User: My target is the polar-differentiation response regulator DivK from Bacteroidota, a bacterial signaling protein, and my binder is a 90-residue helical minibinder. These are the sequences I start from.
Target: MNYSGKTALIADDDNYSAYLLSALLKRIGFDSIIVENGIQAVDTCRQHPEISLIMMDLSMPEMNGIEATKVIKSFMPEITIIAQTAYSIFGDKEKTIEAGCNAYLSKPIDKDELYAAIDRLIK
Starting binder: MKYRERFKGYSPAEFLLALMEIFKDYKEAGDKKKAEKVREEIREVLEENISPDNEEDISEYLEALIKMVEGKISAEEVAKLKRLFEKLDQ
What does the site look like?

Expert: It centers on a target helix running from N15 to R27, with the nearby stretch K107 to K111 beside it. Y16, Y19, L20 and L24 offer greasy and aromatic surface, P108 adds a firm nonpolar patch, and D14, R27 and K111 supply charge. The binder's second helix does much of the work: E14 rests on L20 and L24 and pairs with R27, L17 covers Y16, Y19 and L20, M20 meets Y16, and K24 pairs with D14. Before that helix, Y10 reaches L20 and K111. On the fourth helix, L65, M68 and V69 gather around Y16. The structures here are models, and each change in binding is likewise predicted, not measured.

User: Then take A13L, near the start of the binder's second helix. Beneficial, detrimental or neutral?

Expert: Beneficial, by prediction, and plainly so; L13 joins the template. Neither A13 nor L13 has a steady contact with the target. Elsewhere, the binder's F85 now rests on Y19, while Y10 loses its contact with L20. The larger side chain may help indirectly, by filling space within the binder, but the contacts don't settle it.

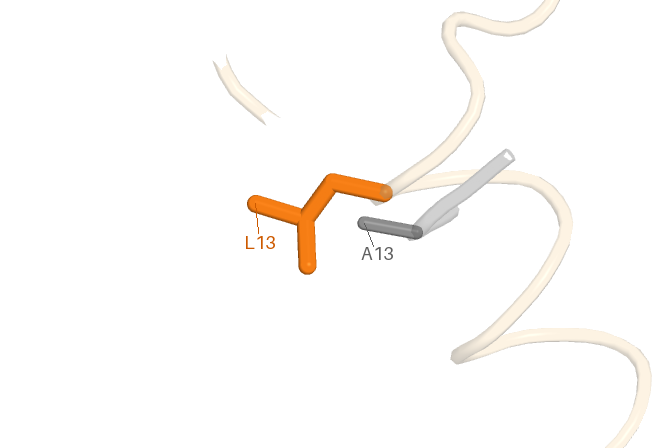
The A13L change, old side chain in gray and new one in orange; no target residue is close enough to be drawn. In every panel, a dashed line is a polar contact in that particular model; a bond that most other predictions lack is treated as absent in the text.

User: Next is E86D, on the fifth helix. Is the mutant a tighter or a looser binder than the template?

Expert: Neither; its predicted affinity matches the template's, which stays as it is. Position 86 has no steady target contact with either residue. The change keeps the negative charge and only shortens the side chain, so a small effect is unsurprising.

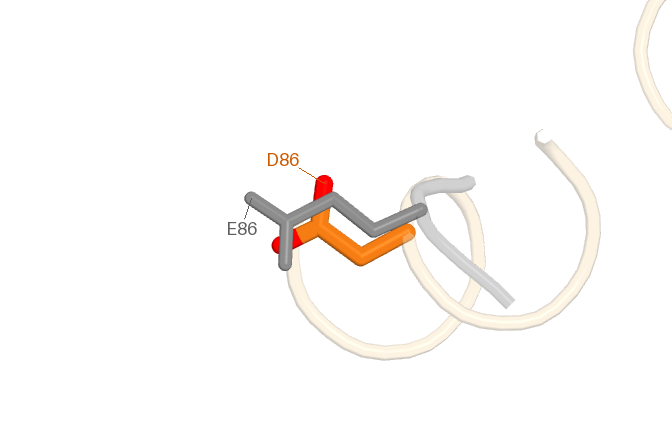
The E86D change on the binder's fifth helix, with no target residue close enough to be drawn.

User: Suppose F7L, E14L, M20L and M68F go in together. What happens to binding?

Expert: It would probably weaken, and by a large margin, so the template is kept. Before the change, F7 lightly touches P108, E14 rests on L20 and L24 and pairs with R27, and M20 and M68 both sit against Y16. The mutant has no dependable modelled placement on the target, so there are no new contacts to read. Leucine at 14 can't pair with R27's positive charge, which may contribute, but four changes at once hide the share of each.

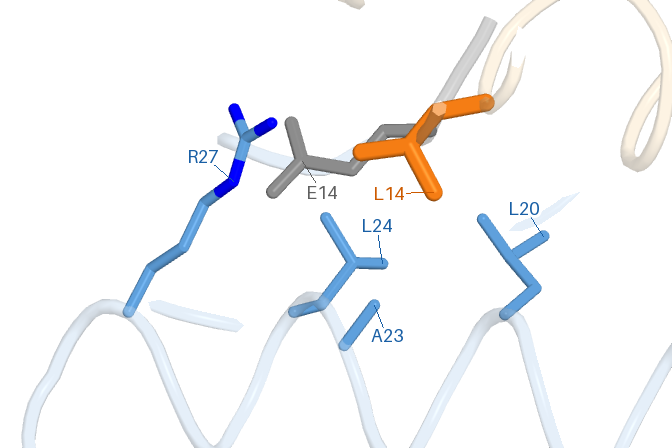
The E14L change, with target residues L20, A23, L24 and R27.

User: What label fits Y10W with E14Y, where the loop meets the second helix?

Expert: Detrimental, again with a large predicted loss, and the template stands. Y10's side chain hydrogen-bonds to the backbone of I109 and K111 and rests on K111, while E14 holds R27 and covers L20 and L24. The mutant can't be placed reliably. Both new residues are aromatic, but neither carries the negative charge that E14 offers R27. The two changes can't be separated here.

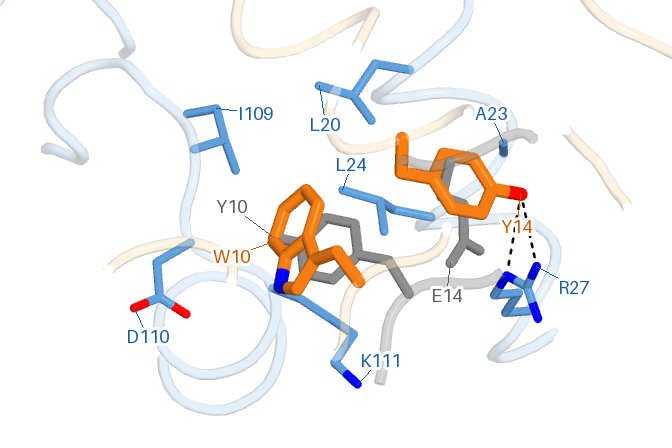
The Y10W and E14Y changes, with target residues L20, A23, L24, R27, I109, D110 and K111.

User: Now K82F and E86D, both on the fifth helix. Tighter or looser than the template?

Expert: Tighter, by a plain predicted margin, and both changes are carried forward. K82 has no steady target contact, whereas F82 rests on Y19. D86 still touches nothing on the target, and E86D makes little difference when tried alone, so K82F probably brings most of the gain. An aromatic ring is a natural partner for tyrosine's ring.

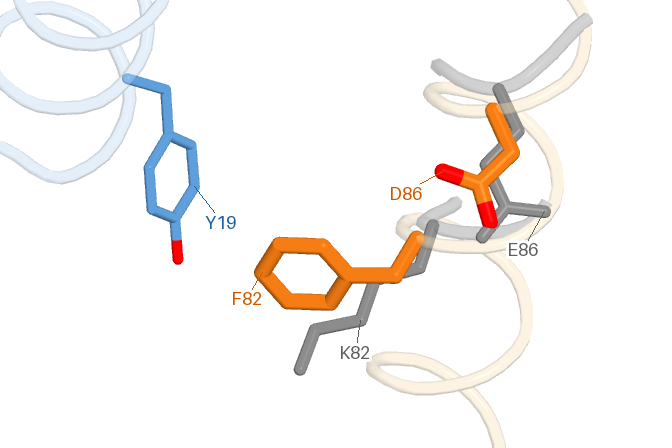
The K82F and E86D changes, with target residue Y19.

User: Suppose E21I and F85L are introduced, one on the second helix and one on the fifth. What then?

Expert: Binding would likely weaken, plainly but not drastically, and the template is unchanged. E21 touches S17 and P108 but sits close to D14, which shares its negative charge. I21 removes that clash and reaches Y16, S17, L20 and P108. L85 still touches Y19, as F85 does, though without an aromatic ring. That loss may outweigh the gain at 21, but the pair doesn't prove it.

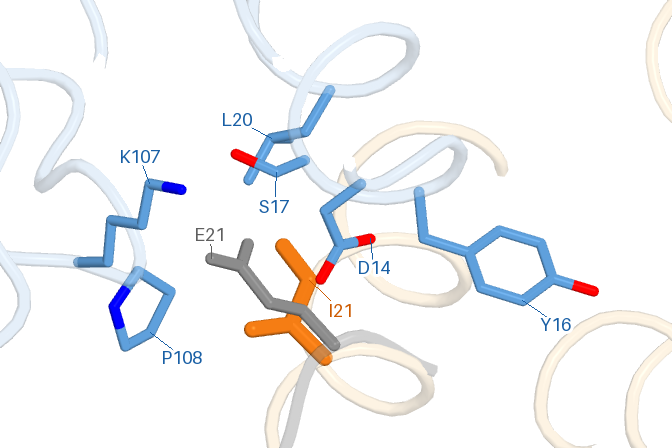
The E21I change, with target residues D14, Y16, S17, L20, K107 and P108.

User: How would you label M20V with E77D?

Expert: Detrimental, with a large predicted drop, so neither change is kept. M20 sits against Y16 in the middle of the interface, and V20 still touches it. Position 77 has no steady target contact before or after. However, L65 on the fourth helix loses both its contact with Y16 and its backbone hydrogen bond to it. Valine is smaller than methionine and may fill the space around Y16 less well.

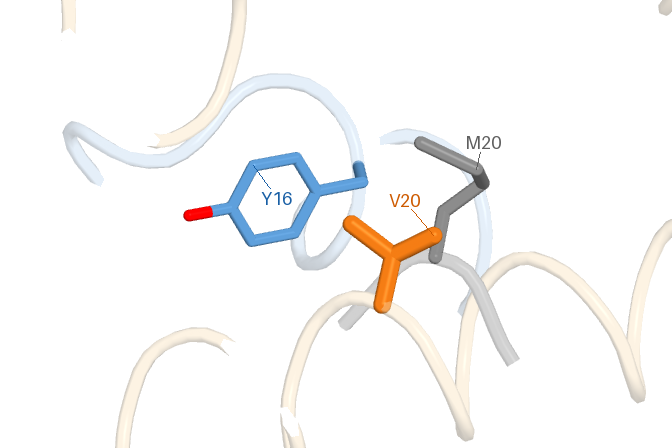
The M20V change, with target residue Y16.

User: Next, four together: K8E, S11T, E21I and D25Q. Is this mutant tighter or looser than the template?

Expert: Tighter, plainly so by prediction, and all four become part of the template. E21 is again replaced by I21, which reaches Y16, S17, L20 and P108 and ends the like-charge contact with D14. D25 has no steady contact, but Q25's side chain hydrogen-bonds to the backbone of K107. E8 comes lightly near K111, and T11 keeps S11's slight contact with R27. A nonpolar residue at 21 suits its surroundings, though the four changes share the credit.

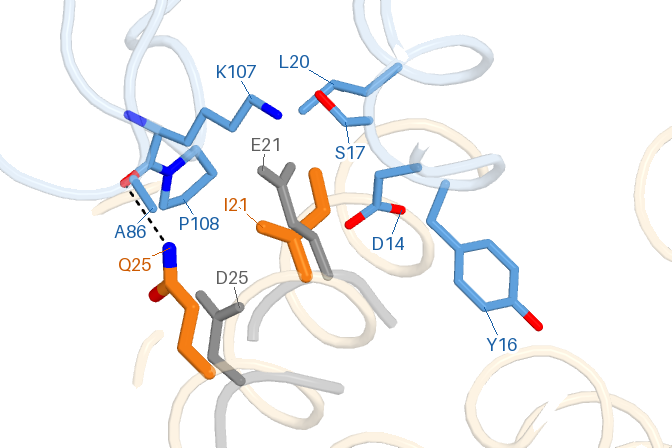
The E21I and D25Q changes, with target residues D14, Y16, S17, L20, A86, K107 and P108.

User: Suppose the template takes R6N, M20E, A64E and M68Q. What happens to its binding?

Expert: It would probably weaken severely, and the template stays put. The binder shifts on the target. N6 loses R6's light touch on P108, E64 loses A64's on Y16, and Q68 loses M68's contacts with N15 and Y16. E20 still meets Y16, but L65 lets go of it. The likely trouble is polar and charged side chains replacing nonpolar ones around Y16, with no single change to blame.

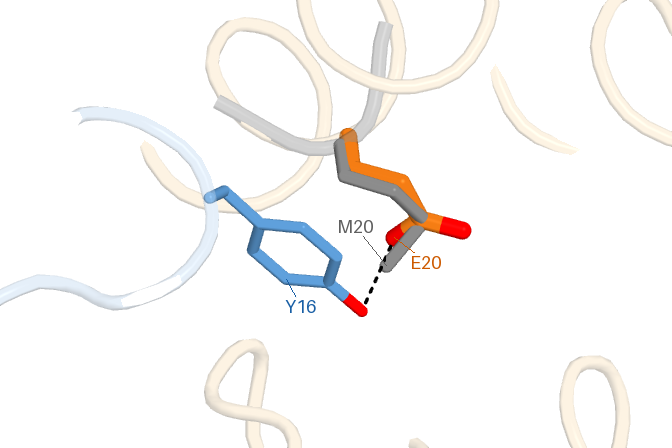
The M20E change, with target residue Y16.

User: And T11W, I21N, K24N and F82M as a set: beneficial, detrimental or neutral?

Expert: Detrimental, by a plain predicted margin, so the template remains. W11 gains a fuller contact with R27. Against that, N21 keeps only S17 of I21's four contacts, N24 gives up K24's salt bridge with D14, and M82 has only a slight hold on Y19. Asparagine is neither greasy enough for the first spot nor charged for the second, which may explain part of the loss.

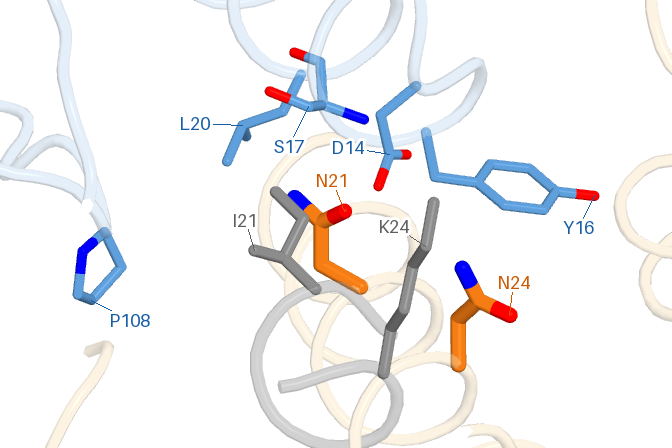
The I21N and K24N changes, with target residues D14, Y16, S17, L20 and P108.

User: G9D and E14G come next, in the loop and the second helix. Tighter or looser?

Expert: Looser, by a wide predicted margin; the template holds. G9's backbone hydrogen-bonds to R27, and E14 pairs with that same arginine while covering L20 and L24. No trustworthy placement emerges for the mutant. Glycine at 14 has no side chain to do either of E14's jobs, a probable cost, though G9D may add its own.

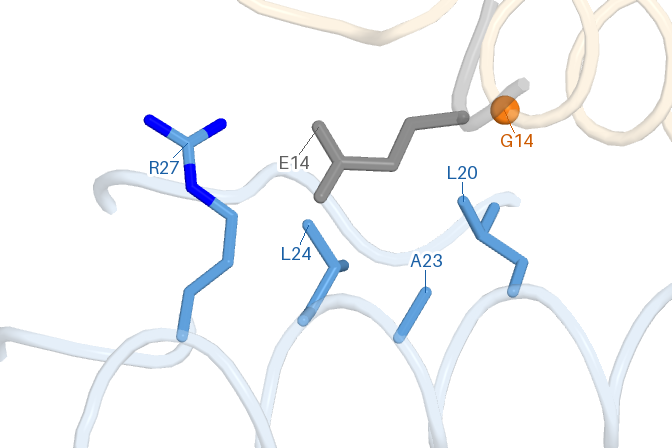
The E14G change, with target residues L20, A23, L24 and R27.

User: Suppose Y10W is paired with L17V. What would binding do?

Expert: It would probably weaken a great deal, and neither change is kept. Y10 rests on L20 and K111 and hydrogen-bonds through its side chain to the backbone of I109 and K111. L17 spans Y16, Y19 and L20. The modelled mutant finds no reliable position. Tryptophan is bulkier than tyrosine and valine smaller than leucine, so both may fit poorly, but this pair can't say which matters more.

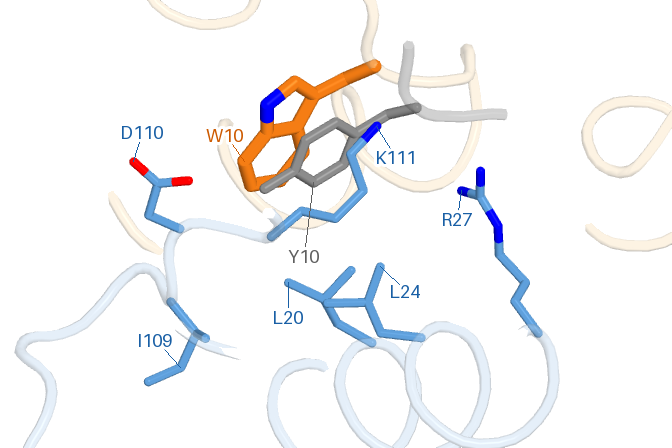
The Y10W change, with target residues L20, L24, R27, I109, D110 and K111.

User: Which label suits E14P with V69T?

Expert: Detrimental, plainly so in the prediction, and the template is kept. P14 only brushes L20 and L24 and has no charge for R27. G9's backbone hydrogen bond to R27 goes too, as does Y10's contact with L20. T69, on the fourth helix, still meets Y16 as V69 does. The visible losses cluster around position 14, although V69T isn't tested alone.

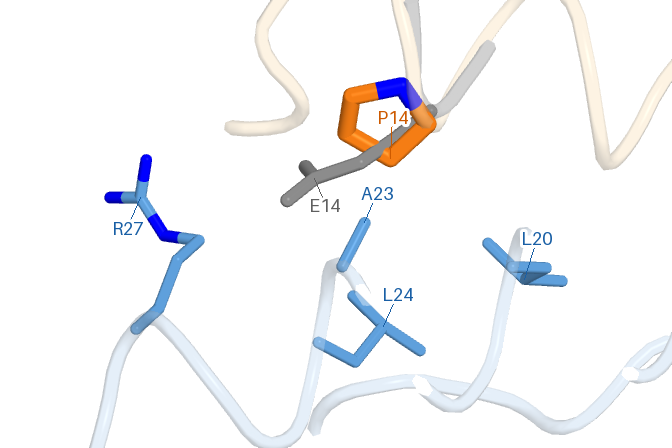
The E14P change, with target residues L20, A23, L24 and R27.

User: What about E14D with L17W? That keeps the charge at 14. Is it tighter or looser than the template?

Expert: Looser, and by a large predicted margin, so the template doesn't change. D14 of the binder keeps the salt bridge with R27 and the contact with L20, but loses L24. W17 touches the same Y16, Y19 and L20 as L17. Farther off, G9's backbone hydrogen bond to R27 and F82's contact with Y19 disappear. Aspartate's shorter reach and tryptophan's bulk are both possible causes.

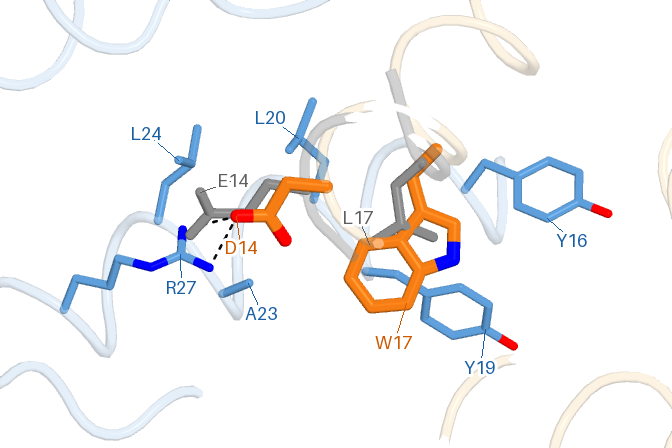
The L17W and E14D changes, with target residues Y16, Y19, L20, A23, L24 and R27.

User: Suppose A18F, L65Q, L81F and F82D are made together. Does binding improve?

Expert: No, it would probably weaken badly, and the template stays. F18 makes fuller contact with L20 and P108 than A18 does, and Q65 keeps a hydrogen bond to Y16 but not L65's nonpolar contact. F81 loses a slight touch on Y16, and D82 loses Y19 altogether. Y10 also lets go of L20 and the backbone of I109. Trading an aromatic ring for a charge at 82 is a likely cost, but only one of several.

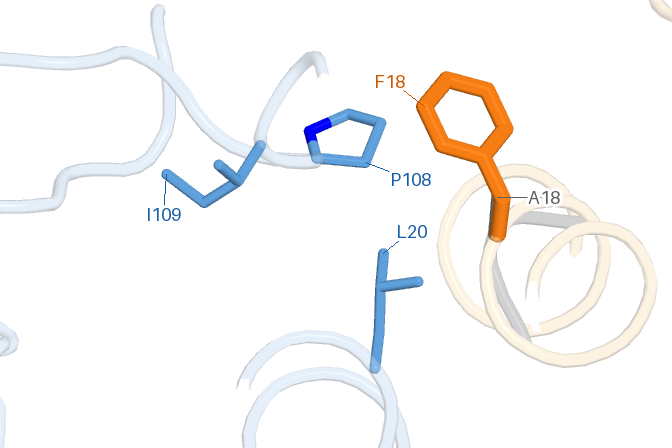
The A18F change, with target residues L20, P108 and I109.

User: E14M and L65F, then. Beneficial, detrimental or neutral?

Expert: Detrimental, with a large predicted loss, and neither is carried forward. M14 touches L20, A23, L24 and R27, more residues than E14 does, yet it has no charge to pair with R27. F65 loses both L65's contact with Y16 and its backbone hydrogen bond there. Extra greasy contact at 14 evidently doesn't rescue this pair; the lost charge and the bulk at 65 may both count.

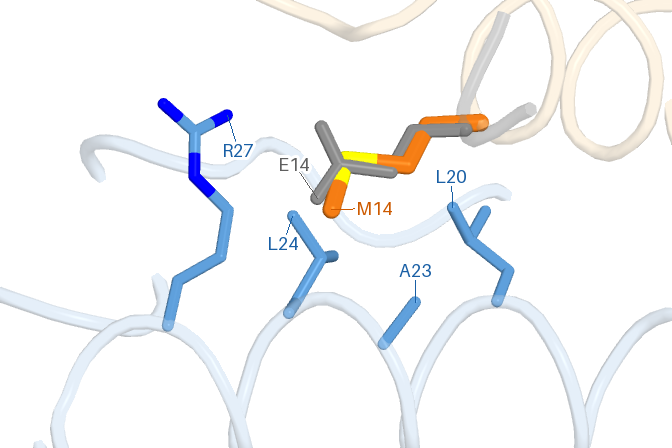
The E14M change, with target residues L20, A23, L24 and R27.

User: Now E8D, G9Y, Y10F and L17S. Would that mutant be tighter or looser?

Expert: Looser, by a large predicted margin, so the template is retained. Y9 gains hydrogen bonds to D110 and to the backbone of K111, but G9's backbone bond to R27 is gone. F10 still rests on L20 but, lacking tyrosine's hydroxyl, loses the hydrogen bonds to I109 and K111. S17 keeps only Y16, and D8 loses E8's faint touch on K111. Small, polar serine is a poor stand-in for leucine, probably one cost among several.

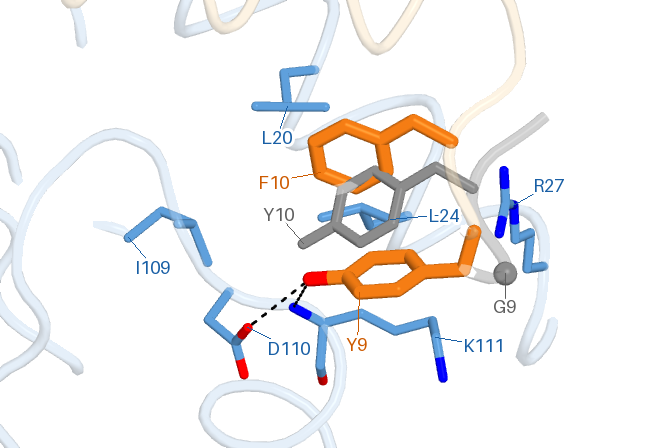
The Y10F and G9Y changes, with target residues L20, L24, R27, I109, D110 and K111.

User: Suppose K87M is introduced on the fifth helix. What happens?

Expert: Probably little change at all, so the template stays as it is. Neither K87 nor M87 has a steady contact with the target, which fits a position outside the working interface.

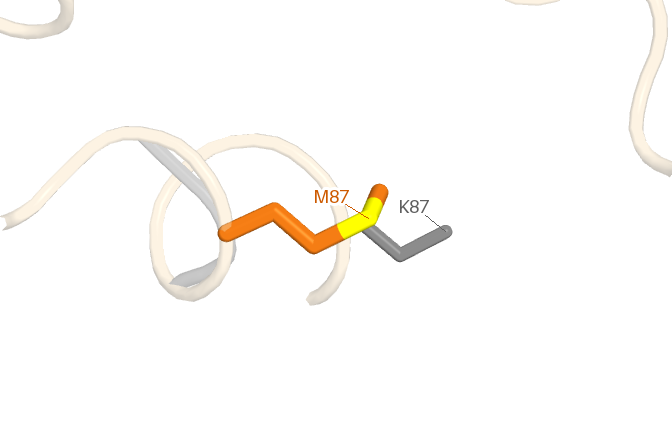
The K87M change on the binder's fifth helix, with no target residue close enough to be drawn.

User: So which design is best overall?

Expert: The template carrying A13L, K82F, E86D, K8E, S11T, E21I and D25Q. It is predicted to bind far better than the starting design, though whether it truly binds is unknown.
Final binder: MKYRERFEGYTPLEFLLALMIIFKQYKEAGDKKKAEKVREEIREVLEENISPDNEEDISEYLEALIKMVEGKISAEEVAKLFRLFDKLDQ

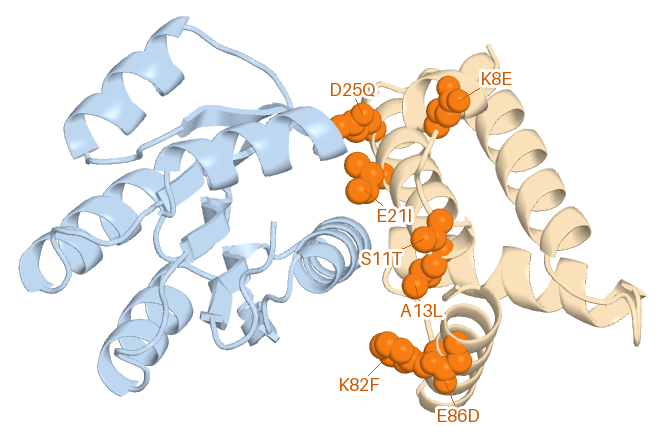
The whole final complex, target in pale blue and binder in pale orange, with the side chains that differ from the start as orange spheres.

User: What does this target want from a binder?

Expert: The predictions favor a nonpolar second helix with charges placed at its edges. Position 14 wants glutamate, long enough to cover L20 and L24 and charged to hold R27. Leucine, tyrosine, glycine, proline, aspartate and methionine all sit in losing mutants, though never alone. Position 10 favors tyrosine, which combines a ring with side-chain hydrogen bonds; tryptophan and phenylalanine appear only in losing sets. Leucine at 17 and methionine at 20 look well sized for the Y16 and L20 surface, with the same caveat about grouped changes.

At 21, isoleucine suits Y16, L20 and P108 better than a glutamate facing D14 or a short polar asparagine. Lysine at 24 answers D14's charge, and glutamine at 25 can reach the backbone of K107. On the fourth helix, keep L65, M68 and V69 around Y16. On the fifth, aromatic residues at 82 and 85 suit Y19, with the case for 82 the stronger.

Avoid polar or charged replacements around Y16 and Y19, negative charge beside D14, and the loss of G9's backbone bond to R27. More contact alone isn't a safe guide: some losing mutants gain it. Nor is direct contact essential, since A13L helps without any, while positions 86 and 87 seem tolerant of the changes tried.